# Design review: a minibinder against the molybdopterin synthase catalytic subunit

Target, the molybdopterin synthase catalytic subunit: MAVTIRLQREDFDAGAEMARLVGGRTDIGAVVTFSGICRDHEDGRGVTAMTLEHYPGMAEDEIARHVAEAQSRWPLQGVTVIHRYGRMTPGDNIVLVVTASAHRDAAFAAAEFLMDFLKTRAPFWKREEHGGAASWVDAKESDDHAARRWTAATSGRGRR

Starting design, an 81-residue minibinder: MRTYRRRDPERGVDVELRVLEVLSERRRRIRVRIRQGGREIILDSIVQLVPGIPEEESAKYLMRVWVAEELGLPEDVPLEA

Predicted structure:
Amino acid sequence: MAVTIRLQREDFDAGAEMARLVGGRTDIGAVVTFSGICRDHEDGRGVTAMTLEHYPGMAEDEIARHVAEAQSRWPLQGVTVIHRYGRMTPGDNIVLVVTASAHRDAAFAAAEFLMDFLKTRAPFWKREEHGGAASWVDAKESDDHAARRWTAATSGRGRR
Amino acid sequence: MRTYRRRDPERGVDVELRVLEVLSERRRRIRVRIRQGGREIILDSIVQLVPGIPEEESAKYLMRVWVAEELGLPEDVPLEA
């Protein structure tokens, strides 16, 4: 039983990963490969980039638990899950799931189970960029009047 | 409107994450303001939270990562209240 779970910033090659999983094996009758790809829209808004962040170890453990569950439910000969983190732009690979089994029903079911988890419960914070550049500027006092009043004296003025 | 603040006194950094809008259980529209040396940068984003992790914990982590990113620092630079 071959299992690969990787979290990485680097891109991956889905075809190469599938070939590595099935290479040299004669007991695999079905392979299912799913690639998640960064789109240029989210909730009707244009997206110019997204960034995924995770606590070290937490995402790996959650993914490993779900892979182990899939192995207990279906007769699998191999599973590969590769999830990227960091900054990605539209068209970039995000995630790869490869499942291999003697039987296609098991390969499909396991892939769907893992993707349902990754889509709904994957332990990543996602930050979206929707265009517009930000740059460093001189600090403005308008939103800092409360902070200055705090350090100098209590004014009794209403606060937000 | 919830606001989270952290700082790095050694580097003279102040950061504020303000939740501008709760879009759904997991999604927030936020504004992050990072100040250093009399200068600031303001970054607006929509973030998706990790299920089961409180908003405050997420805010602390996001502020640390964003400060490191904008200042070119190692990702685990500590921030304090």

The site centres on the target strand from Trp125 to Glu128 and the loop around Trp136. The binder's fourth strand pairs with both through backbone hydrogen bonds, while its helix lies across target Glu53, His54, Tyr55, Trp125 and Arg127. The surface thus mixes aromatic rings, open backbone edges and charges of both signs.

All structures here, like every gain, loss and neutral result, are computed rather than measured. Each variant is made from the best design so far and compared with it, and all substitutions are in the binder.

## 1. p.Glu40Leu and p.Ile46Gln

Together, p.Glu40Leu and p.Ile46Gln are expected to hurt badly, and neither is kept. Both sit on the fourth strand, where Glu40 pairs with the backbone of target Val137. Binder Ile46 pairs with target Glu128 and rests against Arg45 and His130. Polar glutamine may serve that packing poorly, but the variant has no reliable placement on the target, and the blame cannot be divided.

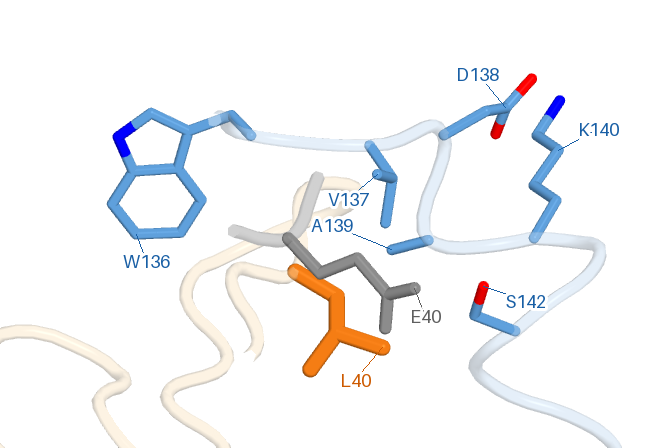
Position 40 in p.Glu40Leu, with the old side chain gray, the new one orange and target residues, including Trp136, Val137 and Ala139, blue. The close-ups each come from a single predicted structure, whose polar contacts are dashed; the text goes by what most predictions agree on, which may be fewer bonds.

## 2. p.Gln48Arg and p.Val50Ser

With p.Gln48Arg and p.Val50Ser, the modelled interaction gets much weaker, so the starting design stays. Binder Gln48 pairs with target Lys126, and Val50, in the following loop, touches target Pro123, Phe124 and Trp125. Arginine could be repelled by the lysine, and serine is a poor match for a nonpolar patch. Both ideas are tentative, since the variant's binding geometry is uncertain.

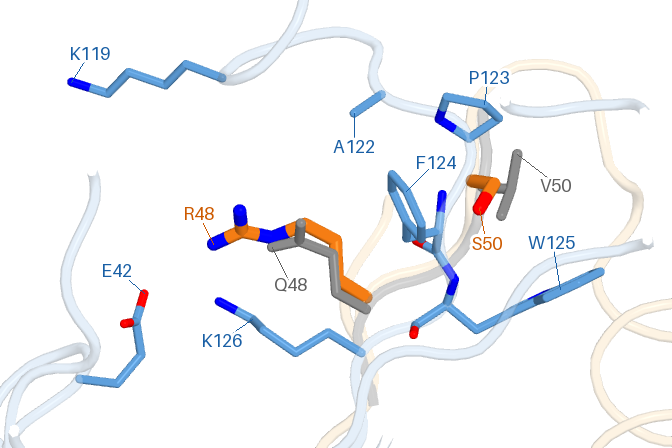
The p.Gln48Arg and p.Val50Ser variant laid onto the earlier design's pose, near target Pro123, Phe124, Trp125 and Lys126.

## 3. p.Arg27Gln

The substitution p.Arg27Gln is expected to hurt and is dropped. From the binder's third strand, Arg27 forms salt bridges with target Asp43 and Glu128, despite the nearby positive Lys126. Neutral glutamine finds no lasting partner, and binder Ile46 also loses its packing against the target. The positive charge appears to be worth its proximity to the lysine.

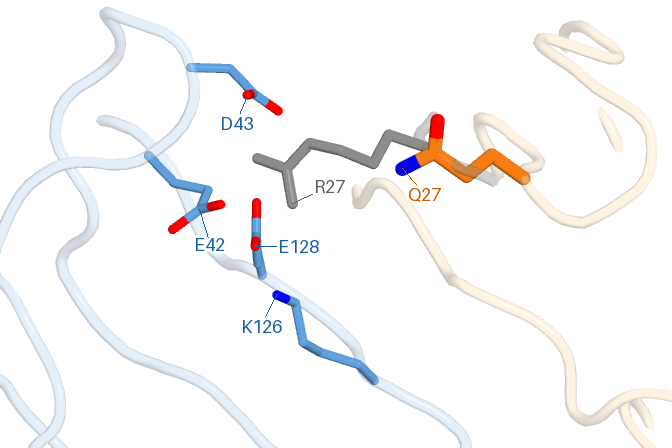
The site of p.Arg27Gln, with target Glu42, Asp43, Lys126 and Glu128.

## 4. p.Tyr61Phe

The modelled interaction gets stronger with p.Tyr61Phe, which gives a new best design so far. On the binder helix, Tyr61 hydrogen-bonds to the backbone of target His54 and leans on Tyr55 and Trp125. Phenylalanine gives up that bond, keeps the aromatic neighbours and adds packing against target Glu53 and His54. Burying a hydroxyl means stripping water from it, and here the hydrogen bond may not repay that cost.

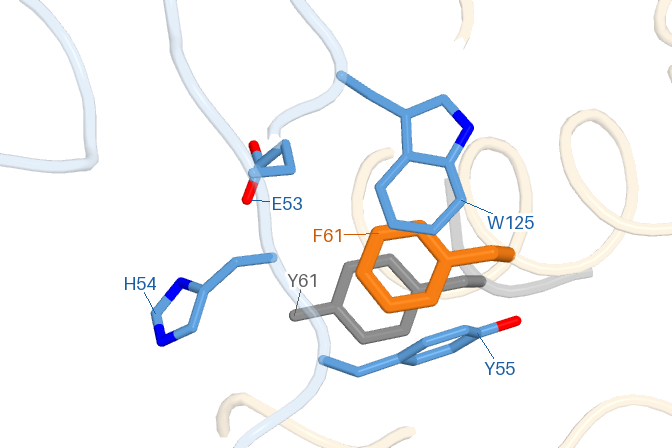
The p.Tyr61Phe substitution among target Glu53, His54, Tyr55 and Trp125.

## 5. p.Ser45Glu

Introducing p.Ser45Glu makes the modelled interaction far weaker, and serine is retained. On the binder's fourth strand, Ser45 hydrogen-bonds to the backbone of target Glu128. Glutamate trades this for a salt bridge with target Arg127. A short hydroxyl side chain probably fits beside the paired strands better than a long carboxylate, even one with a charge partner.

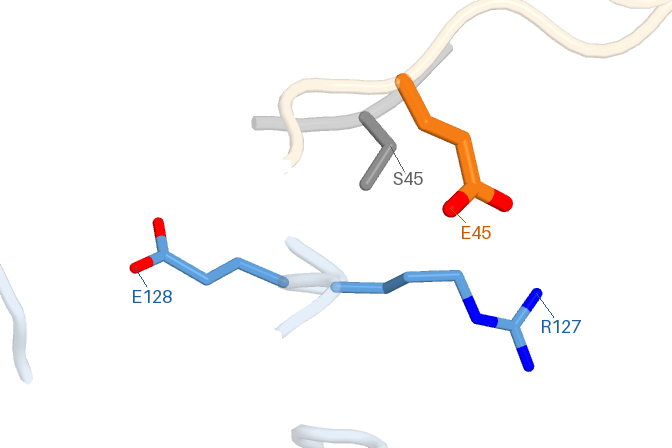
A view of p.Ser45Glu beside target Arg127 and Glu128.

## 6. p.Arg33Trp and p.Gly38Leu

Combining p.Arg33Trp with p.Gly38Leu is expected to hurt greatly, and both are discarded. Binder Arg33, on the third strand, has no stable contact with the target, whereas loop residue Gly38 bonds backbone to backbone with target Ala139. Glycine allows turn shapes that leucine resists, which could matter here. The variant yields no trustworthy complex, however, and either substitution could be responsible.

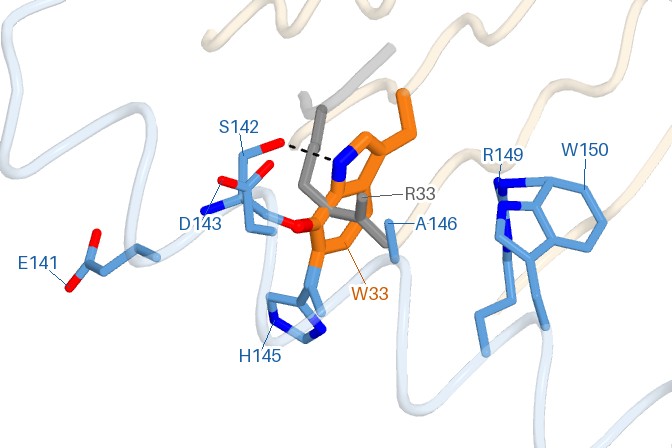
Position 33 in p.Arg33Trp, with target residues including His145, Arg149 and Trp150.

## 7. p.Val50Ala and p.Val65Lys

The pair p.Val50Ala and p.Val65Lys is expected to help, and both join Phe61 in the best design so far. In the loop, alanine keeps valine's contacts with target Pro123 and Trp125 but no longer reaches Phe124. On the helix, lysine lies against target Glu53 as valine does, adding a complementary charge without a salt bridge. Elsewhere, binder Pro51 meets target Arg121, and binder Arg26 loses its hydrogen bond to target Thr120. The gain could reflect a resettled loop, the added charge or both.

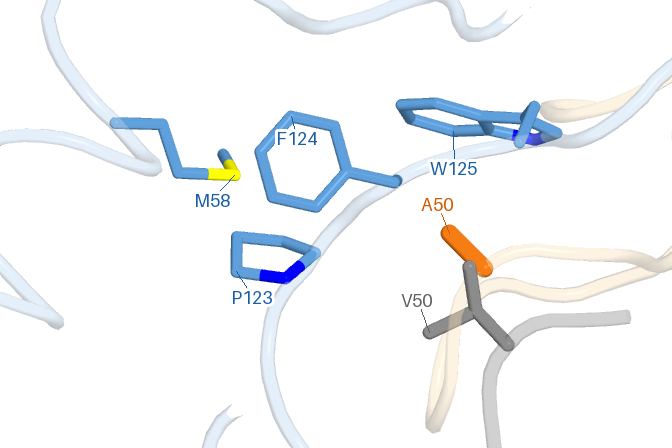
Position 50 in p.Val50Ala, with target Met58, Pro123, Phe124 and Trp125.

## 8. p.Ile41Val

With p.Ile41Val, the modelled interaction is essentially unchanged, so isoleucine stays. Either side chain on the fourth strand rests against target Ala134, Ser135 and Trp136, and in the variant binder Leu43 also reaches Ala134. Both are branched, nonpolar residues suited to strands, and isoleucine's extra carbon seems dispensable.

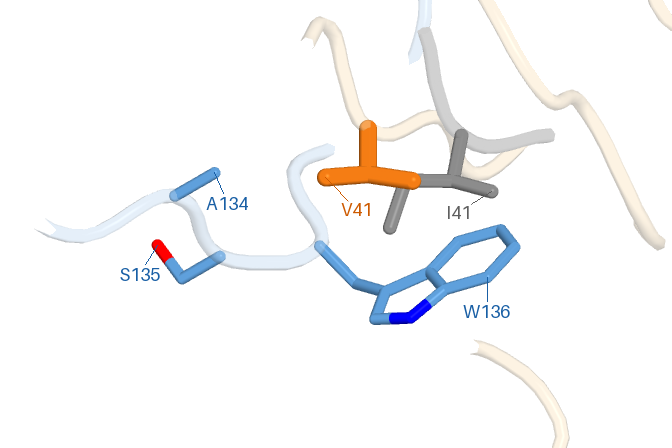
The p.Ile41Val substitution next to target Ala134, Ser135 and Trp136.

## 9. p.Glu40Leu and p.Ser45Asp

When p.Glu40Leu accompanies p.Ser45Asp, the modelled interaction gets much weaker, and neither is carried forward. Leucine preserves backbone pairing with target Val137 and avoids the like charge of Asp143, but loses the hydrogen bond that glutamate now makes to target Ser142. Aspartate merely grazes the target strand, without serine's bond to Glu128. Binder Arg39 also loses contacts with target Trp136 and Val137. The change at position 45 echoes variant 5, though its share of the loss is not isolated.

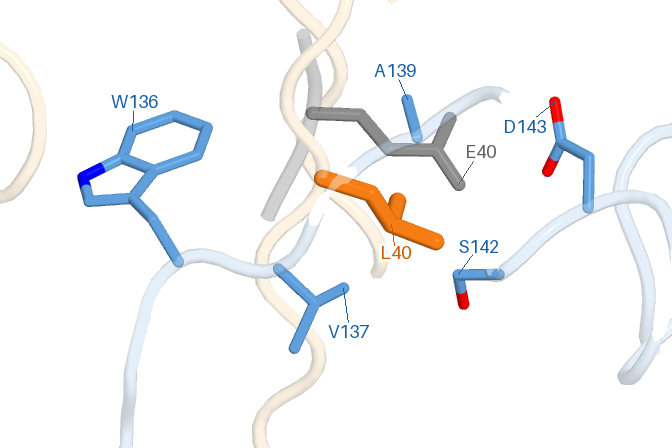
Position 40 in p.Glu40Leu, with target Val137, Ala139, Ser142 and Asp143.

## 10. p.Ala50Met

On its own, p.Ala50Met is expected to hurt severely, so alanine remains. Methionine extends the loop's contacts to target Met58 and Phe124, and binder Arg26 regains its bond to target Thr120. However, binder Ile53 comes away from target Trp125. The larger side chain may push the loop out of a better seat, so touching more residues is no guarantee of improvement.

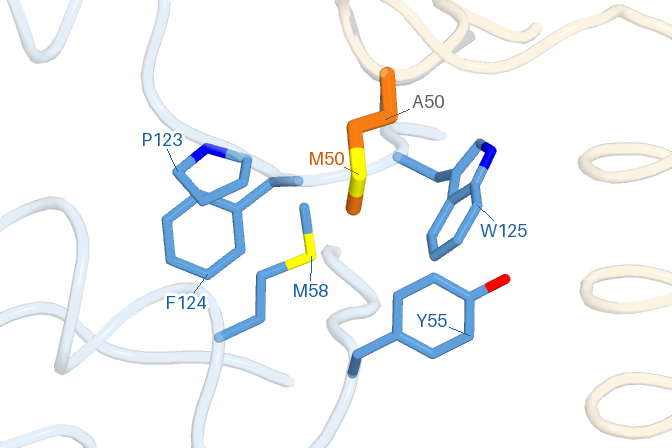
A view of p.Ala50Met with target Met58, Pro123, Phe124 and Trp125.

## 11. p.Asp44Asn

The substitution p.Asp44Asn is expected to make little difference and is not adopted. Although it lies on the fourth strand, binder Asp44 has no consistent target partner, and asparagine only brushes target Glu128. The negative charge here appears to matter little.

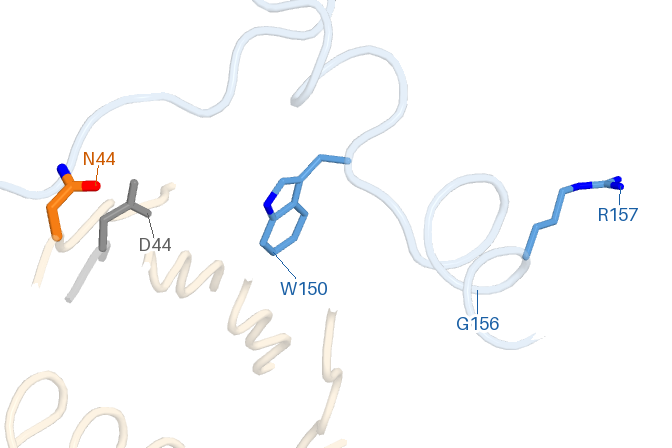
The site of p.Asp44Asn, with target Trp150, Gly156 and Arg157.

## 12. p.Phe61Tyr

Restoring the hydroxyl through p.Phe61Tyr makes the modelled interaction weaker, and phenylalanine is kept. Tyrosine again hydrogen-bonds to the backbone of target His54, where phenylalanine simply packs, while contacts with target Glu53, Tyr55 and Trp125 persist. This agrees with variant 4 and suggests that the preference for a plain ring survives the substitutions at positions 50 and 65.

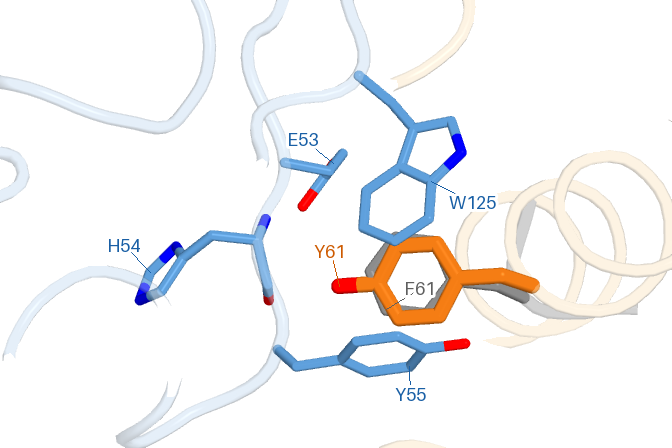
The p.Phe61Tyr substitution among target Glu53, His54, Tyr55 and Trp125.

## 13. p.Lys65Asp

The modelled interaction gets far weaker with p.Lys65Asp, which is rejected. Where the helix had offered lysine to target Glu53, it now presents another negative charge. Aspartate does form a salt bridge with target Arg127, but binder Leu62 loses its contact with that arginine, and binder Phe61 parts from target Glu53 and His54. Repulsion and disturbed packing probably outweigh the new bridge.

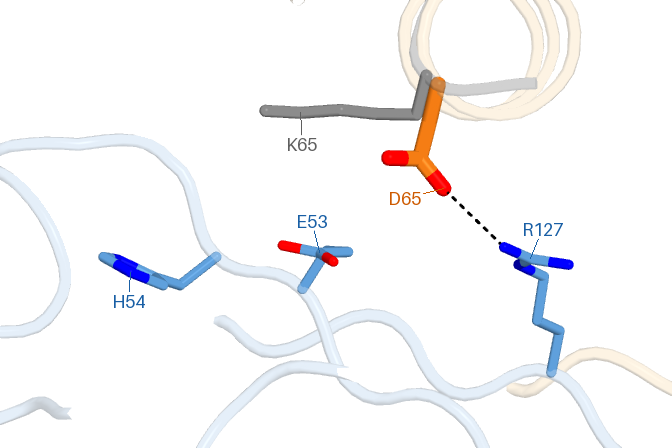
A view of p.Lys65Asp near target Glu53, His54 and Arg127.

## 14. p.Arg27Asp and p.Glu40Leu

Pairing p.Arg27Asp with p.Glu40Leu is expected to hurt a great deal, leaving the best design so far unchanged. No dependable bound arrangement emerges, so only the old contacts offer clues. Aspartate would face target Asp43 and Glu128, arginine's acidic partners, and leucine cannot replace glutamate's hydrogen bond to target Ser142. Repulsion at position 27 would fit variant 3, but either substitution may contribute.

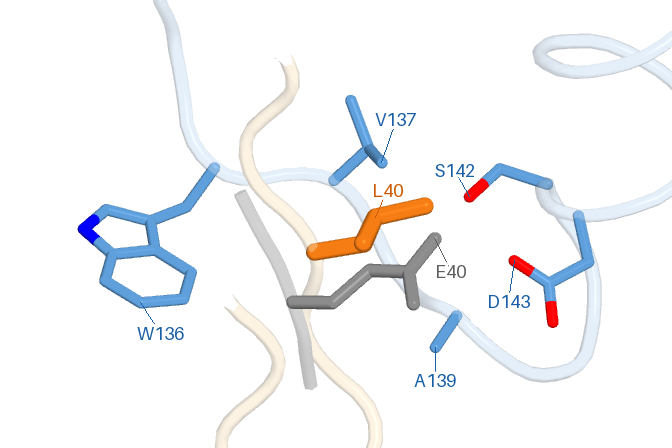
Position 40 in p.Glu40Leu, alongside target Trp136, Val137, Ala139 and Ser142.

## 15. p.Arg31Val

After p.Arg31Val, the modelled interaction holds about steady, and arginine stays. Neither residue engages the target consistently from this third-strand position. Binder Arg39 loses its packing against target Val137, apparently at little cost.

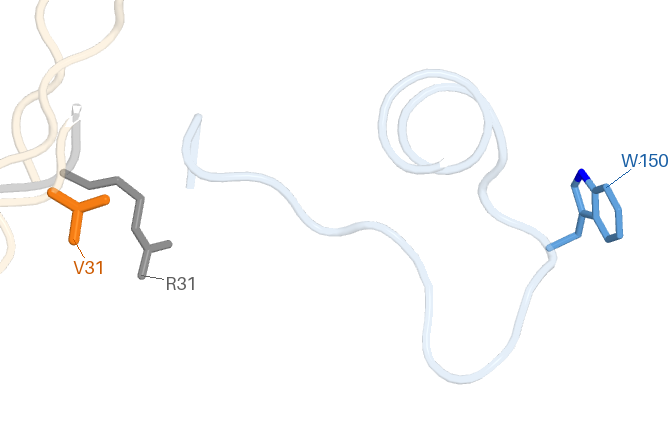
The site of p.Arg31Val, with target Trp150.

## 16. p.Ile30Val

The substitution p.Ile30Val is expected to help and is kept. Neither isoleucine nor valine makes a lasting target contact from this third-strand position, so the contacts do not explain the gain. An adjustment within the binder's own fold is one possibility.

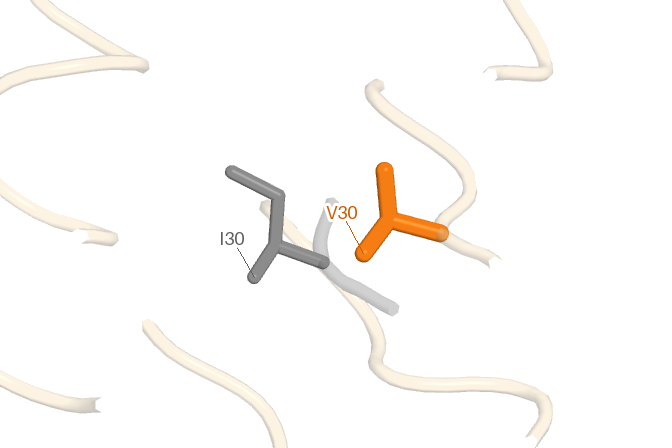
The p.Ile30Val substitution, with no target residue close enough to be drawn.

## The resulting design and what the target wants

Variant 16 is the best design overall. It carries p.Ile30Val, p.Val50Ala, p.Tyr61Phe and p.Val65Lys. Its interface is confidently predicted, and its modelled interaction is far stronger than that of the starting design.

Final sequence: MRTYRRRDPERGVDVELRVLEVLSERRRRVRVRIRQGGREIILDSIVQLAPGIPEEESAKFLMRKWVAEELGLPEDVPLEA

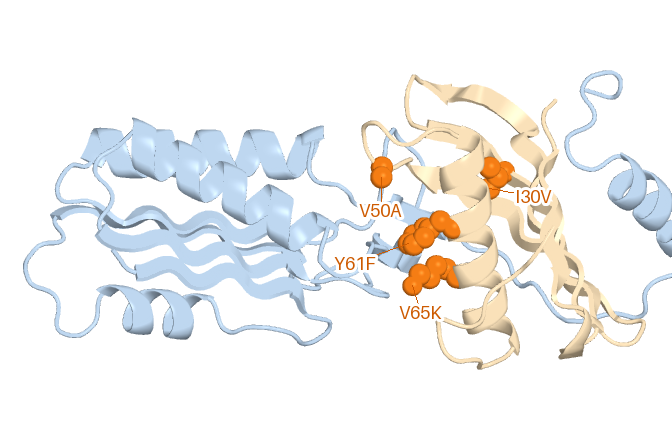
The whole final complex, with the target pale blue, the binder pale orange and side chains that differ from the start as orange spheres.

The predictions favor a binder that pairs its backbone with target Lys126, Glu128, Val137 and Ala139 while covering Trp125 and Trp136. Along the binder's strands, they favor arginine at 27, facing the acidic patch, and serine at 45, bonding to the target backbone. Either isoleucine or valine suits position 41, and valine is preferred at 30 for reasons unknown. Binder Gly38, Glu40, Ile46 and Gln48 provide the pairing and are sensible to retain, although none is tested alone.

On the helix, the predictions favor phenylalanine over tyrosine at 61. They also favor a small alanine at loop position 50 together with lysine at 65, beside target Glu53, a benefit seen only for the pair.

They argue against removing the positive charge at 27, placing an acid at 45 or 65, or enlarging position 50 to methionine. At this site, a new salt bridge or added bulk is predicted to be a poor trade when it costs an existing bond to the strand backbone or close packing nearby.